Side-chain changes in a minibinder against a phage tail assembly chaperone

The target was the phage tail assembly chaperone protein, TAC, from Paenibacillus, possibly represented here by a single domain. Its binding site was a broad, mostly helical surface with some loop residues, where hydrophobic side chains lay among polar and charged ones.

Target sequence: MTKKEKNLSLPQVKRQNNQVYKDKKRIVLDQSKLDLDVVFRPSKVNELTAEFIGLMQQAMKEAKPFDAGAAMGLTVALVIRHFTSIETNAKTYEEHLDMLRQLKDANYLDTIMDAFELSEVERVFEEIQRSITSLTAEVDASLQKDFAADSPAGGQADA

The starting design, a minibinder of 73 residues with three helices: LKEKLEKAKKFLKSLQKFMEAMLKIVEKYPGNWTKFLEEAEKVPNENEEEARLPFAITDVLEEAREEAEKKKQ

Co-folded model of the target and the binder:
Amino acid sequence: MTKKEKNLSLPQVKRQNNQVYKDKKRIVLDQSKLDLDVVFRPSKVNELTAEFIGLMQQAMKEAKPFDAGAAMGLTVALVIRHFTSIETNAKTYEEHLDMLRQLKDANYLDTIMDAFELSEVERVFEEIQRSITSLTAEVDASLQKDFAADSPAGGQADA
Amino acid sequence: LKEKLEKAKKFLKSLQKFMEAMLKIVEKYPGNWTKFLEEAEKVPNENEEEARLPFAITDVLEEAREEAEKKKQ
Repeated sequence: MTKKEKNLSLPQVKRQNNQVYKDKKRIVLDQSKLDLDVVFRPSKVNELTAEFIGLMQQAMKEAKPFDAGAAMGLTVALVIRHFTSIETNAKTYEEHLDMLRQLKDANYLDTIMDAFELSEVERVFEEIQRSITSLTAEVDASLQKDFAADSPAGGQADA
Repeated sequence: LKEKLEKAKKFLKSLQKFMEAMLKIVEKYPGNWTKFLEEAEKVPNENEEEARLPFAITDVLEEAREEAEKKKQ
């Protein structure tokens, strides 16, 4: 038996991650180049998801509608910003939607998005759905506390 | 405050429904993102008011926590 395990080391883990997430795909758009991630690093997906929720809240505070089209468009814009080499200063909700609109008007959108591995993009959508579910759970928990306090069936109050 | 939380819940459930429907469309039309986005724009908002919240959900959650603290005093 040759069980000669080495102690876990952060440098070894970093090398393994670089091996897994090293691949870029290059596409050409007229006279421009763009590099895209082949496999999305999970920590980057988490950052994207957190940013999605924050931008959704920004739109709400500004009294802007946030419907299915906005949610999908924002998701696509964030995937492009987080997982390609695109040069952009987009930060706000409106700036991300403008970036998406410009890419669509230039006829670059399909070419960029088609270059991604579909399963990686699907994981982003799934993670956003999980974040929305988590936020819904927070709202439900708050409603339970308000309902119990406002209409106490058992007569208990929280301490 | 409760009314705002109920509106937030309806909004979030509607958004979950839209995102789920869109994942099914992506599975049907792989590699056609213009069509995917066009189909997303066709998903009906069951209630236009529910697609628009004039408040941040996190602000309402914080207000609920503050009200709970007042009840302890």

The structures and binding outcomes below are all predictions, with no measured affinities behind them. Each mutant was made from the running best, initially the starting design, and compared with it.

1. Leu15Tyr, in the binder's first helix, ranked lower than the starting design. The leucine had rested against target Phe66 and Ile132. The mutant could not be placed on the target with confidence, so the tyrosine's contacts were unknown. A larger, rigid ring tipped with a hydroxyl may have fitted poorly between those nonpolar side chains.

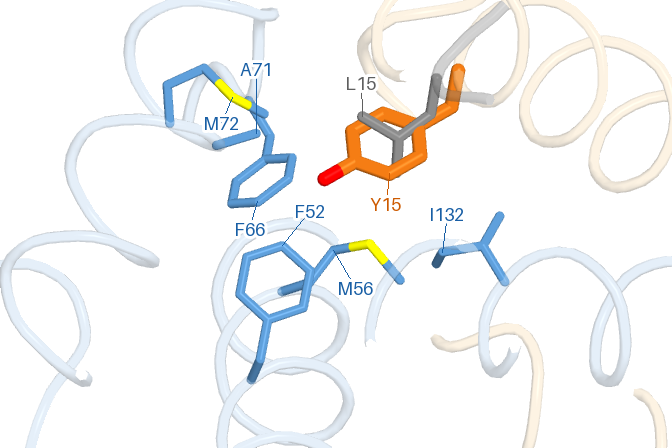
Leu15Tyr is shown near target Phe66, Met72 and Ile132, with the old side chain in gray, the new one in orange and the target's residues in blue. Only one of the repeated predictions is pictured each time, with dashes for its possible hydrogen bonds; only those that persist from model to model count as bonds in the text.

2. Trp33Lys, in the second helix, was strongly disfavored by the calculation. The tryptophan had lain against target Val76, Met113, Val121 and Phe125, whereas no reliable pose emerged with lysine. One plausible reason was the cost of bringing a charged amine, which is normally surrounded by water, up to this hydrophobic patch.

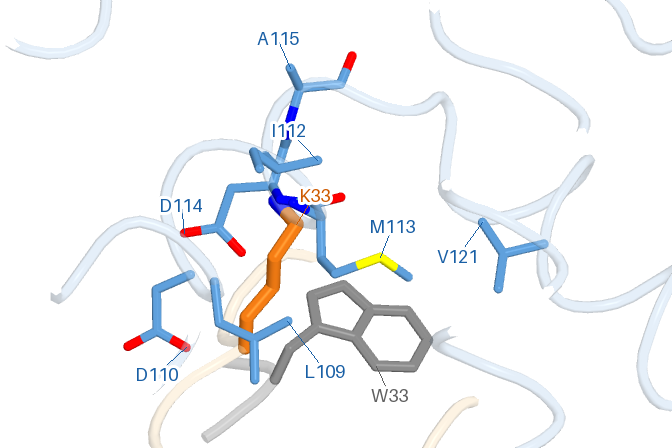
Trp33Lys is shown with the mutant laid onto the earlier design's pose, near target Asp110, Met113, Asp114 and Val121.

3. Leu5Tyr, early in the first helix, gave a poorer predicted binder. Leucine had touched target Val139, Ser142 and Leu143. Tyrosine kept Ser142 and Leu143 but exchanged Val139 for Phe147. Reaching an aromatic partner apparently did not make up for the fit of the smaller aliphatic side chain, and the starting design remained the running best.

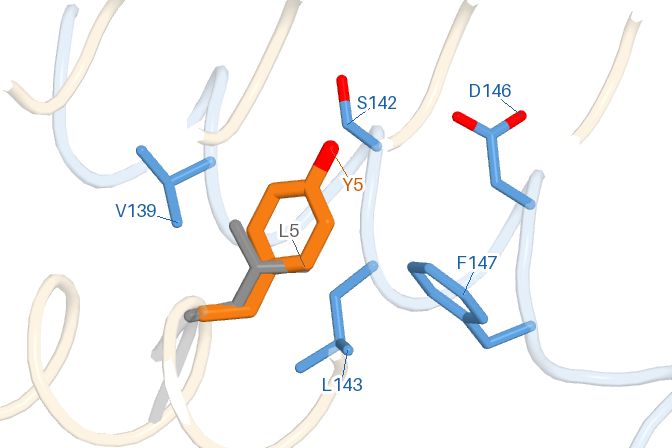
Leu5Tyr is shown beside target Val139, Ser142, Leu143 and Phe147.

4. Pro54Gly, in the loop before the third helix, was favored by the calculation. Proline had only grazed target Met60, but glycine made a backbone-to-backbone hydrogen bond with it, as did the neighboring binder Phe55. Glycine has the amide hydrogen that proline lacks and allows more backbone angles, which probably let the loop settle against the target. Farther away, binder Ala64 met target Phe147 and binder Ala68 met target Asp146, while binder Phe11 lost target Met56. This mutant became the running best.

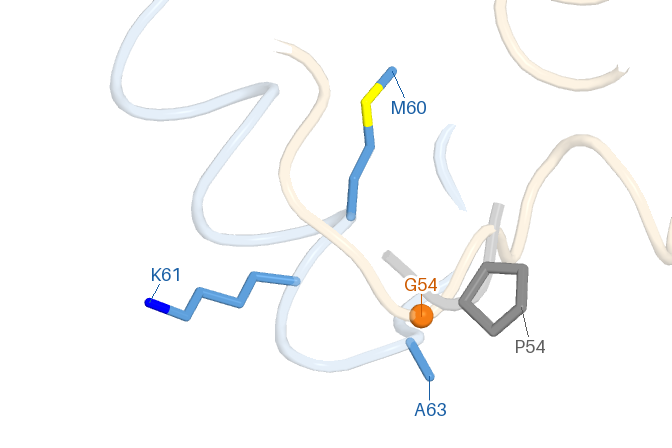
Pro54Gly is shown with target Met60, Lys61 and Ala63.

5. Met22Asn, in the first helix, ranked about level with the running best. Methionine had contacted target Met72. Asparagine kept that contact, added target Ala68 and Phe125, and hydrogen-bonded to the backbone of that alanine. Losses elsewhere, including the backbone bond between binder Ala51 and target Phe66, may have offset these gains. The mutation was not kept.

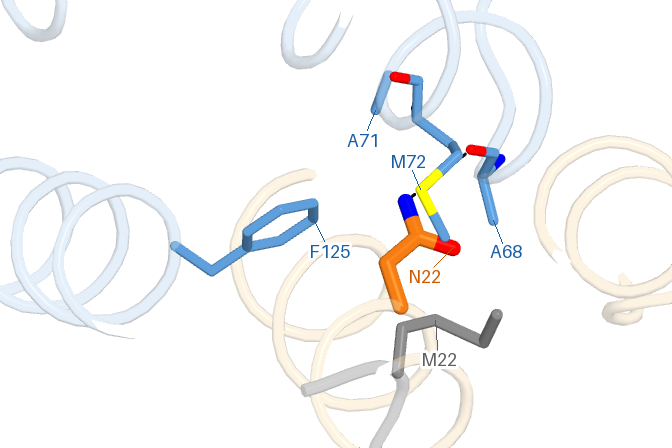
Met22Asn is shown among target Ala68, Ala71, Met72 and Phe125.

6. Phe18Trp, also in the first helix, left predicted binding essentially unchanged. Either ring lay against target Ala68 and Met72, so the larger one found no new partner, and binder Met19 lost contact with target Phe125. Extra aromatic surface seemed to offer nothing here, and phenylalanine stayed.

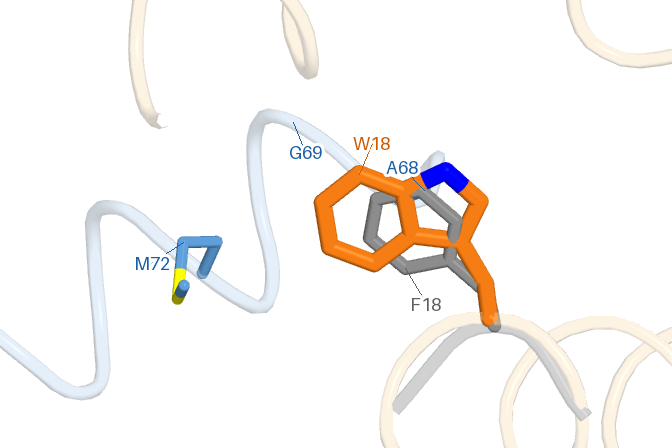
Phe18Trp is shown next to target Ala68, Gly69 and Met72.

7. The calculation neither favored nor disfavored Gln16Arg, midway along the first helix. Glutamine had leaned on target Ile132 and Thr133 and hydrogen-bonded to Thr133 and Thr136. Arginine merely brushed target Gln129, Ile132 and Thr133. The lost bonds were probably worth little, as is common where water can supply alternative partners. The running best stood.

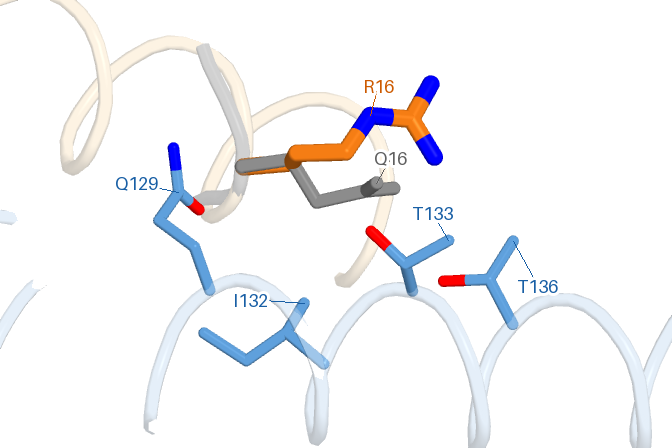
Gln16Arg is shown with target Gln129, Ile132, Thr133 and Thr136.

8. Ala51Met, in the loop before the third helix, made no appreciable difference to the ranking and was set aside. The backbone hydrogen bond with target Phe66 survived, and the longer side chain reached target Asp67. A nonpolar methionine would be expected to gain little from a charged aspartate, suggesting that this position contributed mainly through its backbone.

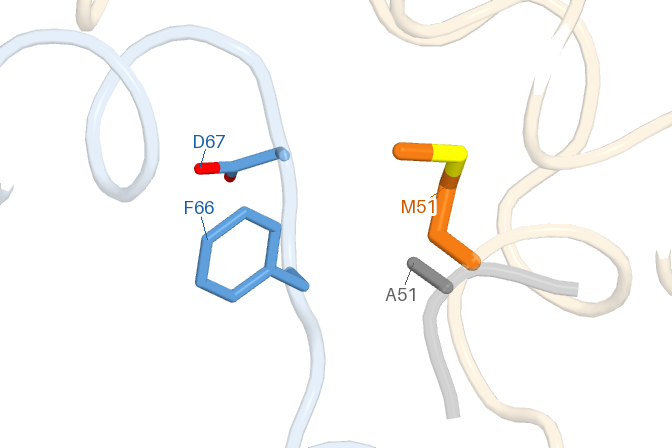
Ala51Met is shown beside target Phe66 and Asp67.

9. With Gly31His, in the loop between the first two helices, the design was expected to bind about as well as before. Glycine had made only glancing contact with target Asp110 and Asp114, whereas histidine lay against Asp114 and hydrogen-bonded to it. Elsewhere, binder Pro30 gained target Leu118, but binder Lys13 lost target Thr136. Such gains and losses may have balanced, and glycine was retained.

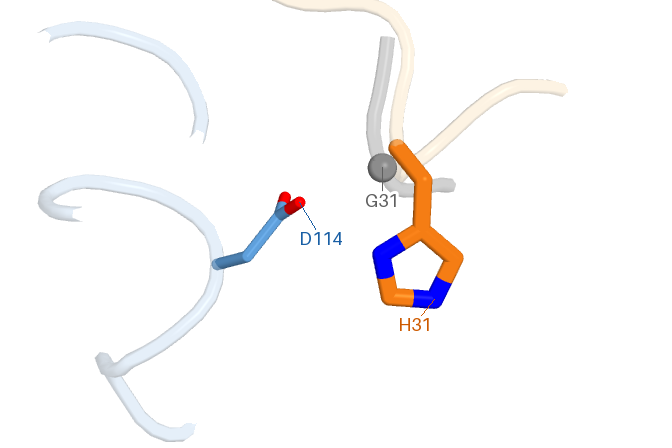
Gly31His is shown with target Asp114.

10. Arg65Lys, in the third helix, ranked much the same as the running best and was not adopted. Each side chain only just reached target Asp146. Exchanging one long, positively charged residue for another at the fringe of the interface presumably changed little of what the target encountered.

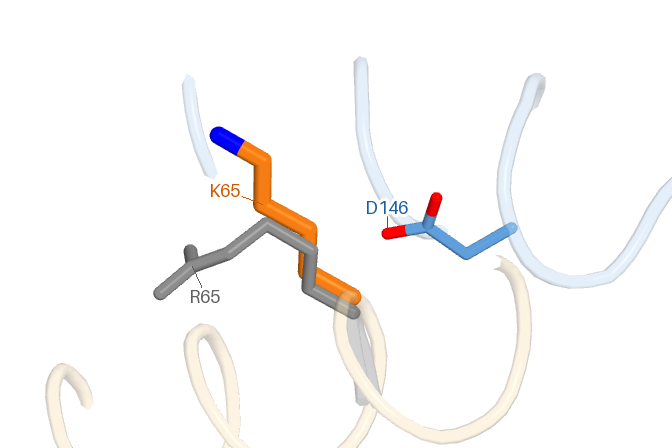
Arg65Lys is shown near target Asp146.

11. Asp59Leu, in the third helix, was expected to be a much weaker binder. The aspartate had formed a salt bridge with target Lys61, and the mutant yielded no trustworthy pose. Leucine cannot pair with a positive charge, so the result suggested that this bridge helped hold the binder in position, although no new contacts were available to check that reading.

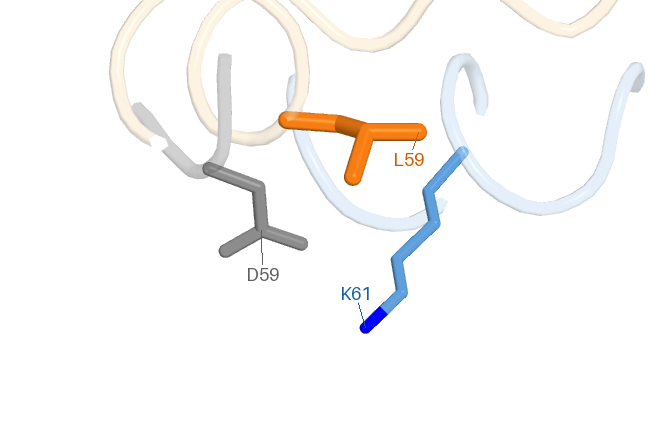
Asp59Leu is shown with target Lys61.

12. Ile57Tyr, at the start of the third helix, was disfavored by the calculation. Isoleucine had nestled against target Met60 and Leu135 while its backbone hydrogen-bonded to target Gln57. Tyrosine touched the same residues but lost the hydrogen bond, and binder Arg52 lost its bond to the backbone of target Ala63. The bulkier ring may have displaced the helix end and the adjoining loop, outweighing contacts gained along the first helix.

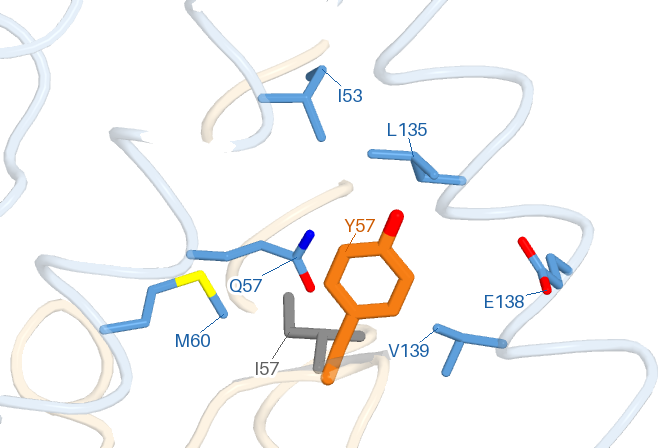
Ile57Tyr is shown among target Gln57, Met60, Leu135 and their neighbors.

13. Leu53Lys, in the loop before the third helix, ranked lower. Leucine had sat against target Met60, but lysine left that partner and only skimmed target Ala63. The hydrogen bonds from binder Ala51 to target Phe66 and from binder Arg52 to target Ala63 also disappeared. The hydrophobic contact had probably steadied this whole stretch of loop.

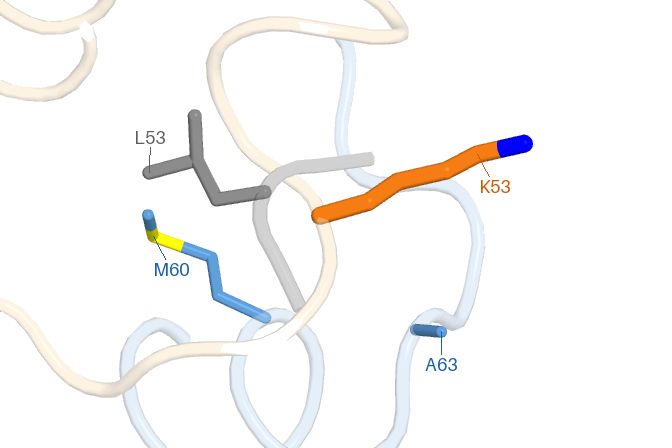
Leu53Lys is shown beside target Met60 and Ala63.

14. Phe18Ile, in the first helix, gave a better predicted binder. Isoleucine kept the phenylalanine's contact with target Ala68 but gave up Met72. Around it, binder Phe11 gained target Met56, binder Leu15 gained target Phe66 and binder Val43 gained target Ala68, though binder Met19 lost target Phe125. Since tryptophan had been neutral here, a smaller side chain may have let neighboring residues fit better than either ring allowed. The mutation joined Pro54Gly in the running best.

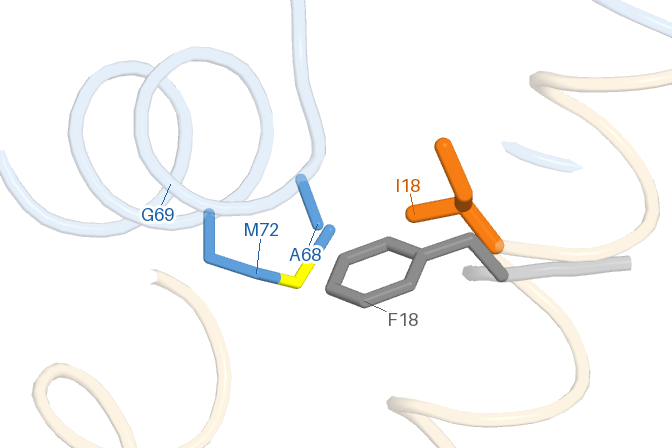
Phe18Ile is shown next to target Ala68, Gly69 and Met72.

15. Ala68Asn, in the binder's third helix, was expected to be a weaker binder. Alanine had touched target Asp146, whereas asparagine met target Lys145 and the binder shifted on the target. Some new contacts formed, but binder Leu5 lost target Phe147 and binder Met19 lost target Met72. The larger, polar side chain may not have suited the earlier pose, although so broad a rearrangement made the cause hard to isolate.

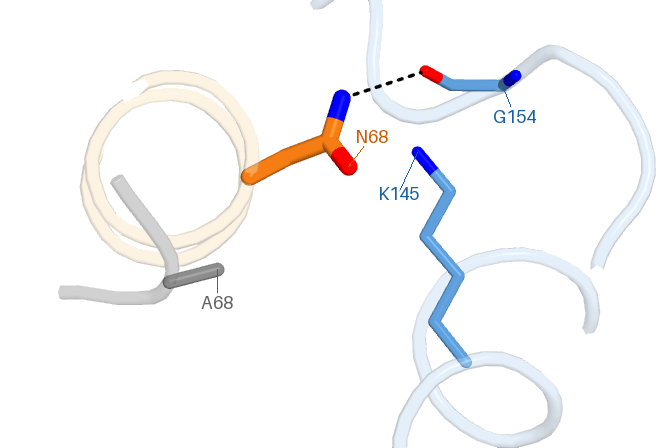
Binder Ala68Asn is shown near target Lys145 and Gly154, with the old binder laid onto the new pose.

16. Gln16Glu, in the first helix, left the ranking about where it was. In the running best, glutamine hydrogen-bonded to target Thr133, while glutamate touched and bonded to target Thr136 instead. Trading one threonine hydroxyl for another seemed an even exchange, and neither charge had mattered at this position. Glutamine stayed.

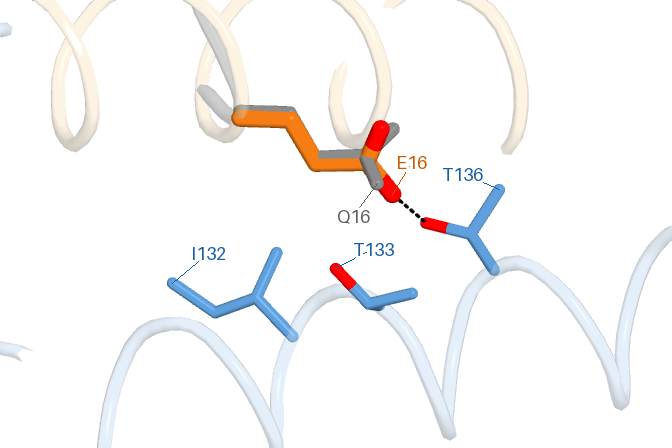
Gln16Glu is shown with target Ile132, Thr133 and Thr136.

17. Trp33Gly, in the second helix, ranked higher. Glycine kept the backbone hydrogen bond to target Asp110 but surrendered the ring's contacts with target Val76, Met113, Val121 and Phe125. Nearby packing was redistributed: binder Met22 gained target Ala71 and Phe125, and binder Ile25 gained target Met72, while binder Met19 lost Met72 and binder Phe36 lost Phe125. Removing the ring may have let the first helix seat better. This also suggested that lysine's problem had been its own side chain more than the missing tryptophan, although the two were tried in different backgrounds. Trp33Gly was carried forward.

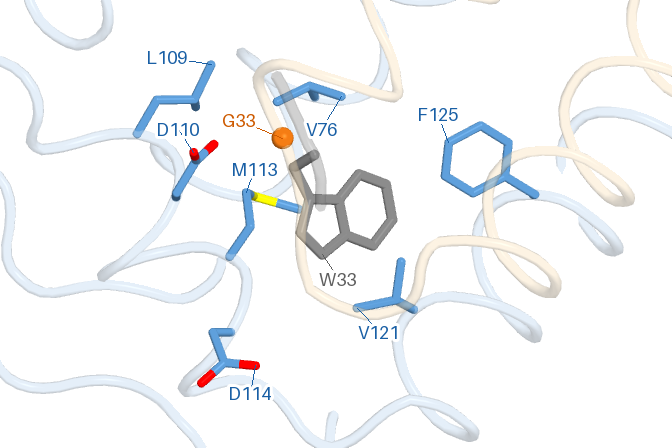
Trp33Gly is shown among target Val76, Asp110, Met113, Val121 and Phe125.

18. Gln16Tyr, in the first helix, was a comparable predicted binder to the running best and was not kept. Tyrosine replaced the hydrogen bond to target Thr133 with packing against target Gln129 and Ile132. Together with the arginine and glutamate mutants, this pointed to a tolerant position where no particular contact was decisive.

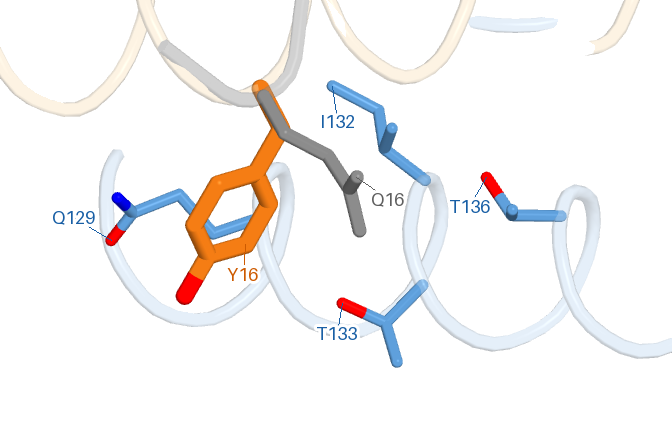
Gln16Tyr is shown with target Gln129, Ile132, Thr133 and Thr136.

The best design overall carried Pro54Gly, Phe18Ile and Trp33Gly. It ranked far higher than the starting design, and its interface was predicted with confidence.

Its sequence: LKEKLEKAKKFLKSLQKIMEAMLKIVEKYPGNGTKFLEEAEKVPNENEEEARLGFAITDVLEEAREEAEKKKQ

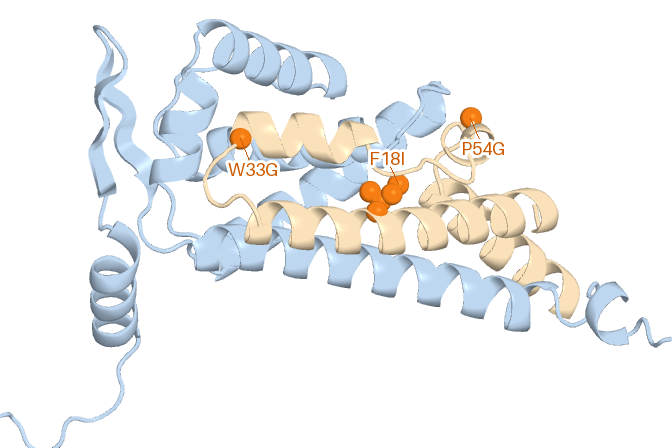
The whole final complex is shown with the target in pale blue, the binder in pale orange and the side chains that differ from the start as orange spheres.

Taken together, the predictions favored a first helix with a hydrophobic face of mostly moderate-sized side chains. Binder Leu5 lay against target Val139, Leu143 and Phe147, binder Leu15 against target Phe66 and Ile132, and binder Ile18 against target Ala68. Binder Phe11, Leu12 and Met19 extended this face, and Phe36, Leu37 and Ala40 of the second helix covered target Met72, but these were never varied. At binder position 33, glycine was preferred, retaining the backbone bond to target Asp110 without a bulky side chain.

Around target Met60 and Lys61, the calculation favored aliphatic side chains at binder positions 53 and 57, a glycine at 54 whose backbone could hydrogen-bond to the target, and a negatively charged aspartate at 59. Binder positions 16, 22, 31, 51 and 65 tolerated the substitutions tried, and an added contact there did not by itself improve predicted binding.

The predictions argued against tyrosine at binder positions 5, 15 and 57, lysine facing hydrophobic target surface at 33 or 53, asparagine in place of the small alanine at 68, and loss of the charge at 59. The favored binder paired compact hydrophobic side chains with backbone hydrogen bonds and kept its salt bridge to target Lys61.